User: The target is a NifU N-terminal domain-containing protein of the NIF iron-sulfur cluster assembly system, from an unclassified Candidatus Hydrogenedentes organism.

Target sequence: MNYGSGVEKWVSKAHARKELDRVDGCFEGVNPVCGDSLRFEVKITEGRITGLRWKGYGCPPTLAAAEIITTLAEEKKITELSDITFERIFSELPNLPETSRHAVELALEVFQKAIGNILEGRHCAVTKNLGKLQ

Starting minibinder, 74 residues: QSWLFREVMRAVERIENSSLSGMTKAEKILKIVREFKFNKKEKKIMKKRVERIYAKASDEDKVLVDEMLEILNN

Predicted complex (target, then binder):
Amino acid sequence: MNYGSGVEKWVSKAHARKELDRVDGCFEGVNPVCGDSLRFEVKITEGRITGLRWKGYGCPPTLAAAEIITTLAEEKKITELSDITFERIFSELPNLPETSRHAVELALEVFQKAIGNILEGRHCAVTKNLGKLQ
Amino acid sequence: QSWLFREVMRAVERIENSSLSGMTKAEKILKIVREFKFNKKEKKIMKKRVERIYAKASDEDKVLVDEMLEILNN
Repeated sequence: MNYGSGVEKWVSKAHARKELDRVDGCFEGVNPVCGDSLRFEVKITEGRITGLRWKGYGCPPTLAAAEIITTLAEEKKITELSDITFERIFSELPNLPETSRHAVELALEVFQKAIGNILEGRHCAVTKNLGKLQ
Repeated sequence: QSWLFREVMRAVERIENSSLSGMTKAEKILKIVREFKFNKKEKKIMKKRVERIYAKASDEDKVLVDEMLEILNN
């Protein structure tokens, strides 16, 4: 119910982003506790994130974490992402309830897996086809 | 180890276990090795993985594998 002022701040900052014209890596995950879902889509140009977008159905902490990750990762080189950790995200969410920590873990894991798919060289479908990744 | 290096190693494992041709696998792994600046511990780990994957390497992959190891030995 009360997720703390950090969650409120970051949810209020969340905004719709335009669909990416190319998706170089993506991943969709489900929170096994509550069934929330989150998807990250990433565009890479010359080793740098030039497009980063998330779509989600879930609780405020999941959405806040996704927006924090997006803000930290936009325009970064893929080789510079290692400092986007649970602790770094958590530092933006003071007084987050213990029962909500899994939401942050989900968001981070989904982002990490999307990056892993880029590293592997896995193609993602154009934006219309991404809704079929389940 | 950082989560990024963990994802690098997982990507290499998936490439190794994929249905891609041996040359395509070697090209993808070399791309990873070229792009990342591994610290000393990470180079050692990655070198052991590359040596294991290519223990029975054919002559066709040799040029690519030699470049991987040259990068990882420096």

How does this design sit on the target?

Advisor: Every structure here is computed, as is every verdict on whether a change helps or hurts binding. The binder's first helix lies against the target helix spanning F111 to E120 and the neighboring loop from I78 to I84. Binder W3 and L4 meet that loop, while E7, A11, R14 and I15 follow the target helix, with R14 forming a salt bridge to target E120. The binder's second helix and the loop after it add contacts through K28 and F36.

This design is our first template. Each variant is compared with the template and replaces it if it ranks higher.

User: What happens with W3→F/E35→N?

Advisor: Binder W3 nestles among target L81, S82, F111, Q112 and I115 and hydrogen bonds to the backbone of I84. Binder E35 only grazes target T79. The pair is predicted to be strongly deleterious, and the variant cannot be placed reliably on the target. Phenylalanine lacks tryptophan's ring NH and some of its surface, a plausible cause, although the two swaps are not separated here.

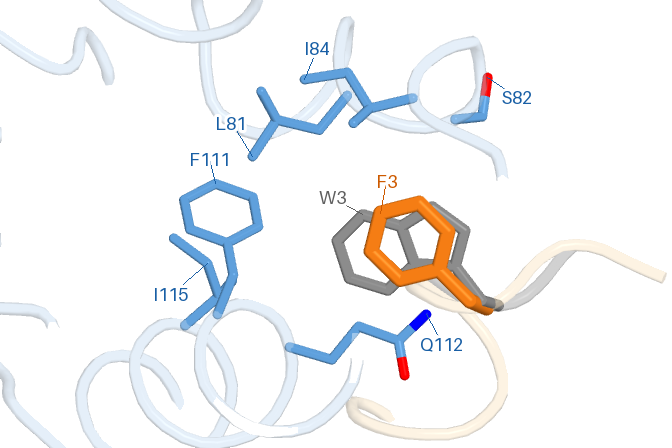
W3→F beside target L81, S82, I84, F111, Q112 and I115, with the old side chain gray, the new one orange and target residues blue. The close-ups each come from a single predicted structure, whose polar contacts are dashed; the text counts only contacts that most of the models share.

User: And L4→V?

Advisor: Binder L4 rests against T79 and S82 in the target loop. This variant ranks lower. Valine touches L81 and S82 but no longer T79, which suggests that the shorter side chain cannot cover the same stretch of loop.

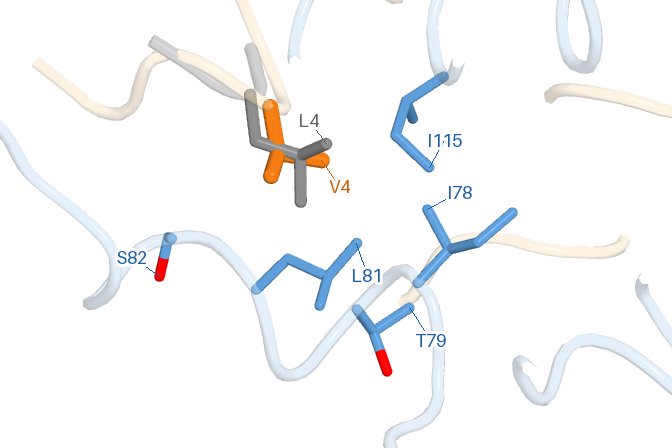
L4→V with target I78, T79, L81, S82 and I115.

User: How about I15→V/E35→A?

Advisor: Binder I15 leans on target E120, and E35 is at the fringe of target T79. The variant is predicted to bind more weakly. V15 hardly reaches E120, while A35 stays as marginal as the glutamate. Thinner contact at position 15 is a likely explanation, but either swap could contribute.

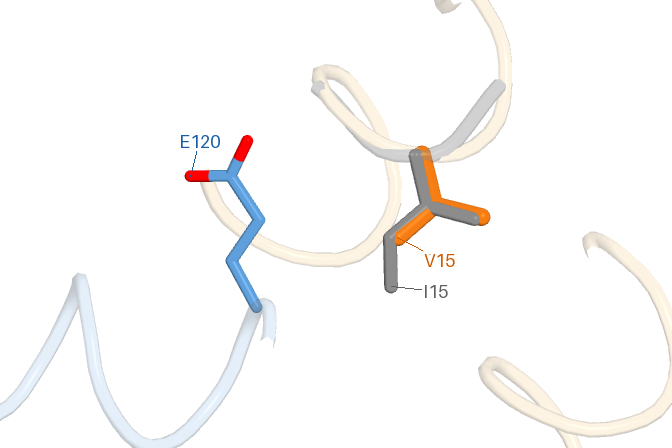
I15→V with target E120.

User: What does A11→Y do?

Advisor: Binder A11 sits against L119 and E120 on the target helix. Tyrosine here is inferior by the score. It touches the same residues, so the contacts alone do not explain the drop. A spot where a methyl group already reaches the target may have little use for a ring.

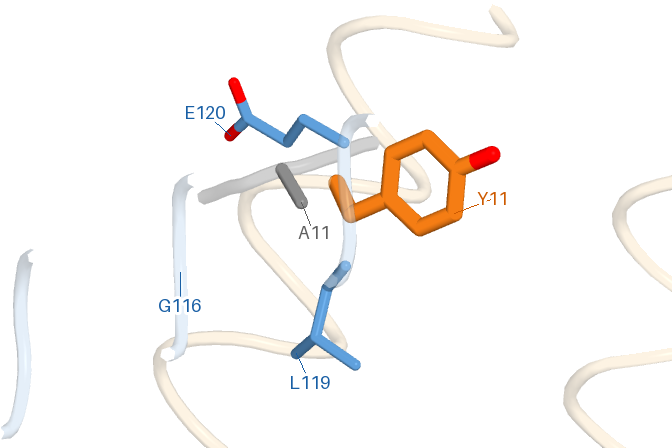
A11→Y with target G116, L119 and E120.

User: What about W3→Y?

Advisor: This replaces the tryptophan that lies between the target's loop and helix and bonds to its I84 backbone. The variant ranks far lower, with no dependable binding arrangement. Because the swap stands alone, it shows that being aromatic is not enough here. Tyrosine can donate a hydrogen bond, but probably not from the same place, and its ring has a different shape.

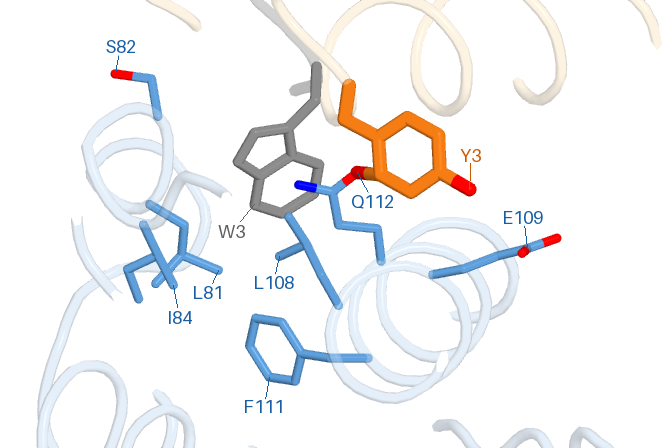
W3→Y with target L81, S82, I84, F111 and Q112.

User: And L4→F?

Advisor: The leucine again starts in contact with target T79 and S82. Phenylalanine is predicted to bind much more weakly, and where this variant would sit is uncertain. With valine also ranking lower, the site seems to select for leucine's shape rather than for any hydrophobic side chain.

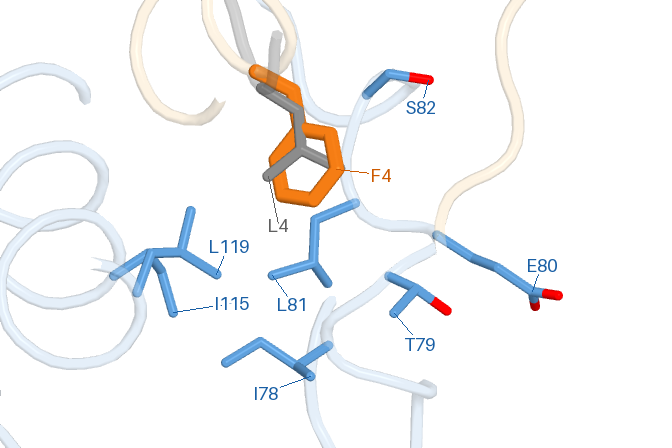
L4→F with target I78, T79, L81, S82 and L119.

User: How does K28→R fare?

Advisor: Binder K28 reaches from the second helix to hydrogen bond with the backbone of target E120. The swap is predicted to be beneficial. Arginine keeps that bond, adds one to the backbone of target G121, and lies against G121. Its broad guanidinium group can donate to neighboring carbonyls at once, which probably suits the end of the target helix. R28 joins the template.

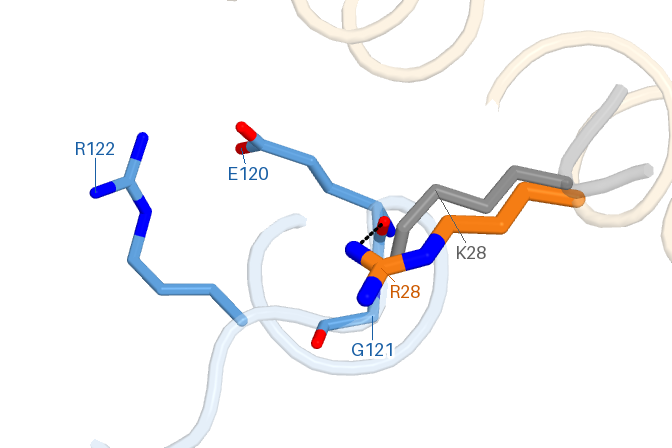
K28→R with target E120, G121 and R122.

User: What about W3→H/A11→V?

Advisor: Binder W3 fills the space by target L81, F111 and I115, and A11 meets target L119 and E120. Together the swaps are far inferior by the score, and no trustworthy complex emerges. Histidine offers a ring NH but much less nonpolar surface, while valine adds branching close to the target. Other single swaps at both positions rank lower, so neither can take all the blame.

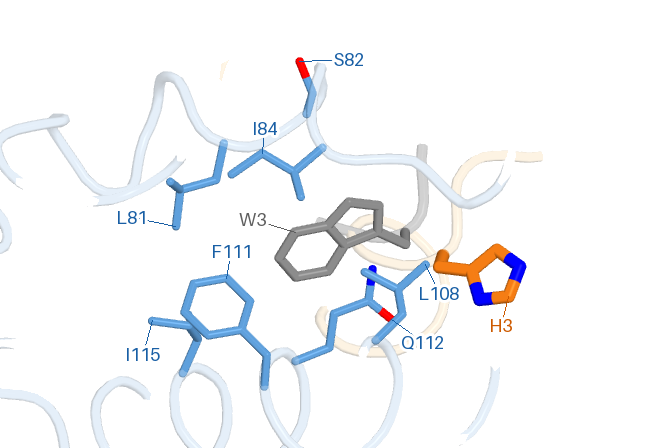
W3→H with target L81, S82, I84, F111, Q112 and I115.

User: And I32→V/F36→N?

Advisor: Binder I32 just brushes target L119, whereas F36 lies firmly against target T79 and L119. This variant ranks lower. V32 remains peripheral, and N36 makes only faint contact with the ring's former partners.

Elsewhere, binder W3 gains a hydrogen bond to the target L81 backbone, L4 reaches target I78, and V8 reaches target L119, but R28 loses its bond to target E120. Those gains apparently do not make up for the lost bond and nonpolar cover, though the swaps' separate effects are unknown.

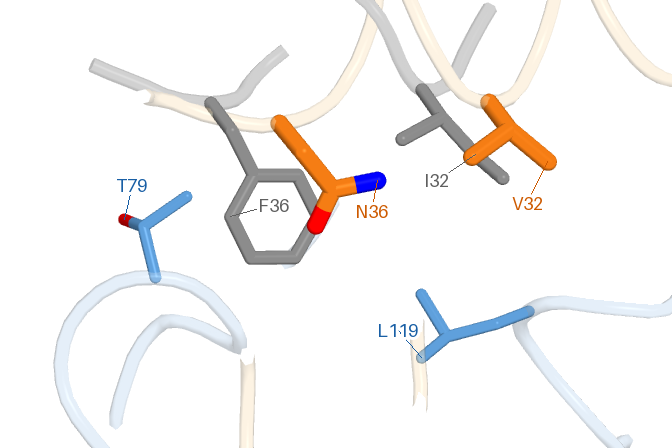
F36→N and I32→V with target T79 and L119.

User: What happens with A11→M?

Advisor: The alanine's methyl group touches target L119 and E120. Methionine is predicted to be strongly deleterious. It keeps only L119, and other contacts come apart: binder W3 leaves target S82, E7 leaves Q112, and I15 leaves E120. Binder L4 picks up target L81, but E7 now lies near target E120, another negative charge.

The longer side chain seems to disturb how the helix sits. Both methionine and tyrosine trail alanine, though size alone cannot explain why the bulkier tyrosine costs less.

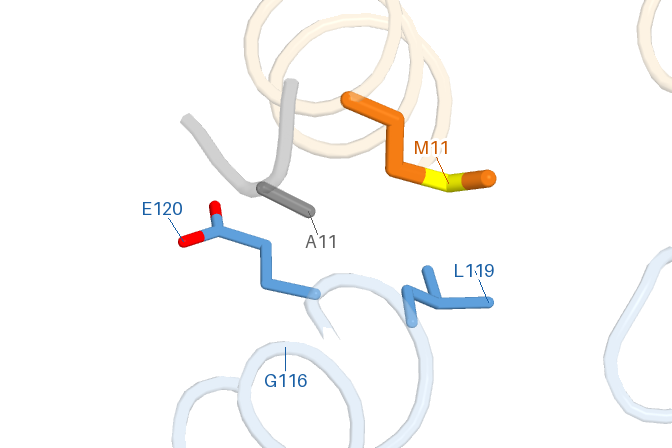
A11→M with target G116, L119 and E120.

User: How about E35→L/V50→L?

Advisor: Binder E35 has only a glancing contact with target T79, and V50, in the third helix, has no lasting contact with the target. The variant is predicted to bind more tightly. L35 settles against target I78 and T79, and binder W3 gains a hydrogen bond to the target L81 backbone. L50 stays away from the interface.

Replacing a charge with a nonpolar side chain beside I78 is a plausible source of the gain, but an indirect effect of L50 cannot be excluded. Both swaps enter the template, alongside R28.

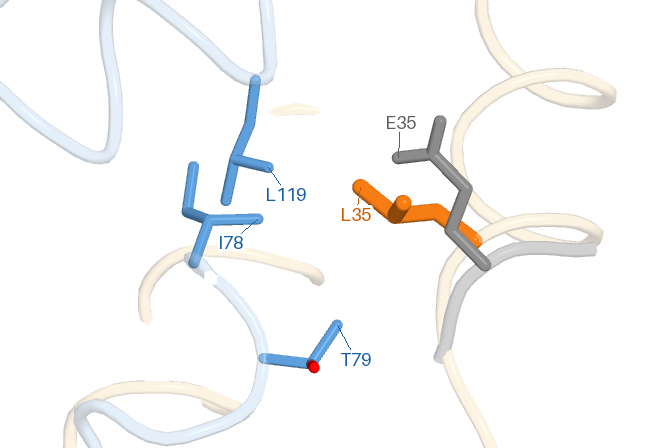
E35→L with target I78, T79 and L119.

User: What does L4→F do on this template?

Advisor: Binder L4 still contacts target T79 and S82. Once more, phenylalanine ranks far lower. This time the binder is modelled in a shifted position, with F4 against target I78, T79 and L119. Binder W3 loses its contacts with target L81 and S82, including the L81 hydrogen bond.

Binder K31 newly touches target G121 and bonds to the target D24 backbone, while R28 approaches the like-charged target R122. The ring appears to find room at the expense of the tryptophan's fit.

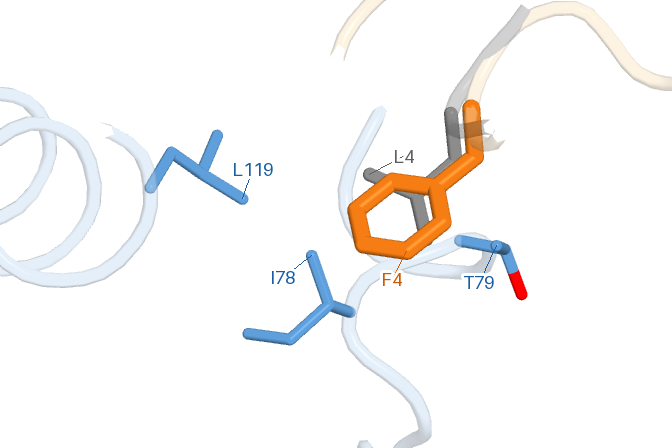
L4→F with target I78, T79 and L119, with the old binder laid onto the new pose.

User: And I15→K?

Advisor: Binder I15 lies against the acidic target E120. Lysine here is predicted to bind much more weakly. It forms no salt bridge, nor any persistent target contact. Binder R28 touches target E120 but loses its backbone bond there, and L35 loses target T79, although binder L20 gains contact with target H123.

An opposite charge nearby does not guarantee a pairing. Isoleucine probably contributes through its fit against the glutamate.

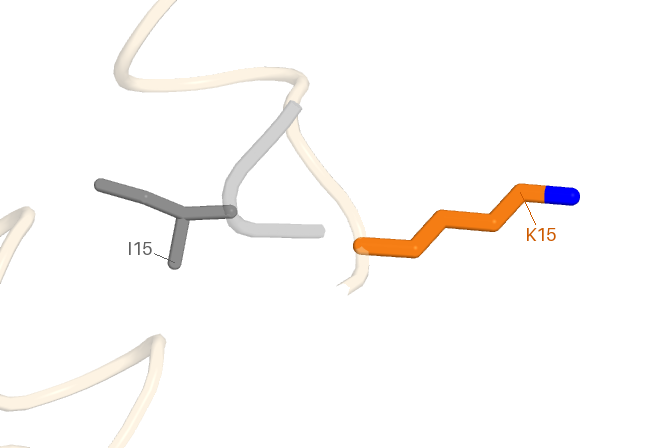
I15→K, with the old binder laid onto the new pose and no target residue close enough to be drawn.

User: What about L4→S/R28→K?

Advisor: Binder L4 covers target T79 and S82, and R28 bonds to the backbone of target E120 and G121. The combination is far inferior by the score, and its placement on the target is unresolved. Serine gives up most of leucine's nonpolar surface, and lysine undoes an earlier gain. Both probably contribute, in unknown shares.

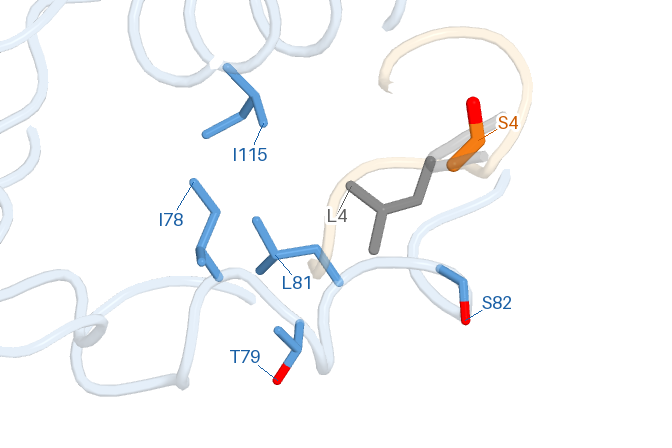
L4→S with target I78, T79, L81, S82 and I115, with the variant laid onto the earlier design's pose.

User: How does E7→I/I15→L fare?

Advisor: In this template, binder E7 touches target Q112 and G116 and forms a salt bridge with K113, while I15 meets target E120. The pair is predicted to be deleterious. I7 retains only Q112, and L15 still touches E120. Binder W3 loses its L81 hydrogen bond and its I115 contact on the target.

Binder R10 is no longer close to the like-charged target K113, but that relief is apparently insufficient. The missing salt bridge is a reasonable suspect, although leucine may also matter.

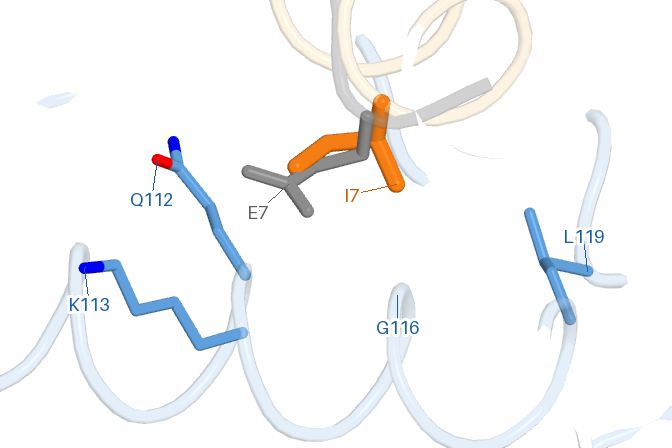
E7→I with target Q112, K113, G116 and L119.

User: And I15→H?

Advisor: The isoleucine's partner is again target E120. Histidine ranks far lower. It keeps that contact and even hydrogen bonds to the target L119 backbone. However, binder R28 loses its bond to target E120, L35 loses T79, and E7 loses Q112 while drawing near the like-charged E120. As with lysine, a polar residue here seems to unsettle contacts well beyond its own position.

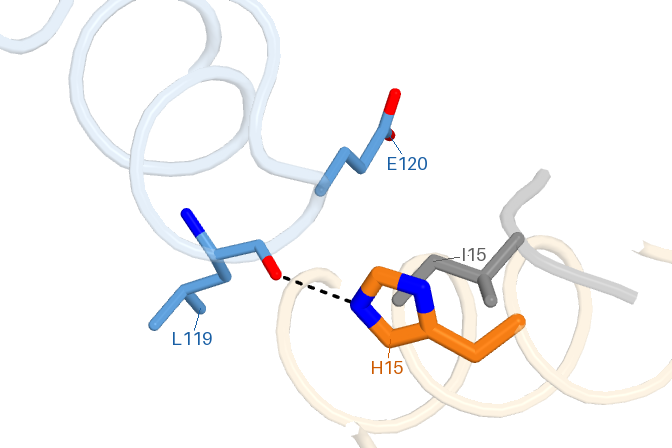
I15→H with target L119 and E120.

User: What happens with R28→T?

Advisor: Binder R28 donates hydrogen bonds to the backbone of target E120 and G121. Threonine is predicted to bind more weakly. It makes neither bond and only skims E120, probably because it is too short to span the gap from the second helix.

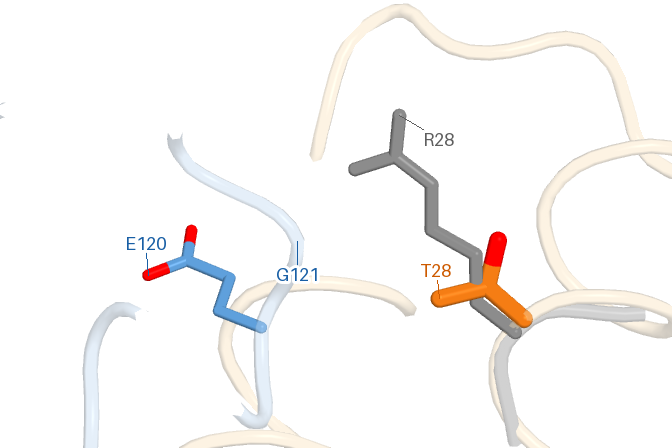
R28→T with target E120 and G121.

User: Which design is best overall?

Advisor: It is the template carrying K28→R/E35→L/V50→L. It ranks far higher than the starting design, and its interface is predicted with confidence.

Final sequence: QSWLFREVMRAVERIENSSLSGMTKAERILKIVRLFKFNKKEKKIMKKRLERIYAKASDEDKVLVDEMLEILNN

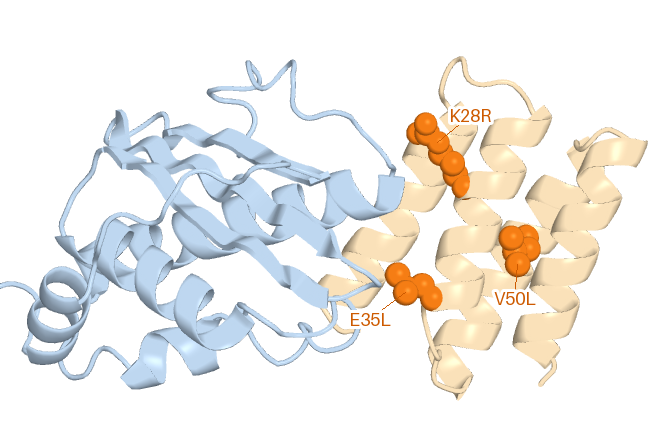
The whole final complex, with the target pale blue, the binder pale orange and the side chains that differ from the start as orange spheres.

User: What does this target want from a binder?

Advisor: The predictions favor tryptophan at binder position 3, lodged among target L81, F111, Q112 and I115 and hydrogen bonding to the loop backbone at L81, S82 and I84. Beside it they favor leucine at 4 against target T79 and S82. Along the target helix, they prefer a small alanine at 11 and a nonpolar isoleucine at 15.

They also favor arginine at 28, long enough to reach the backbone of target E120 and G121. Nonpolar L35 and F36 over target I78, T79 and L119, and an acidic E7 facing target K113, look useful too, though that evidence comes from paired swaps. The role of L50 is unresolved, and the salt bridge from binder R14 to target E120 is present but untested.

The predictions disfavor smaller aromatics at 3, a ring or a shorter side chain at 4, bulk at 11, lysine or histidine at 15, and a short side chain at 28. They also argue against any new contact that comes at the cost of the hold made by binder W3 or R28.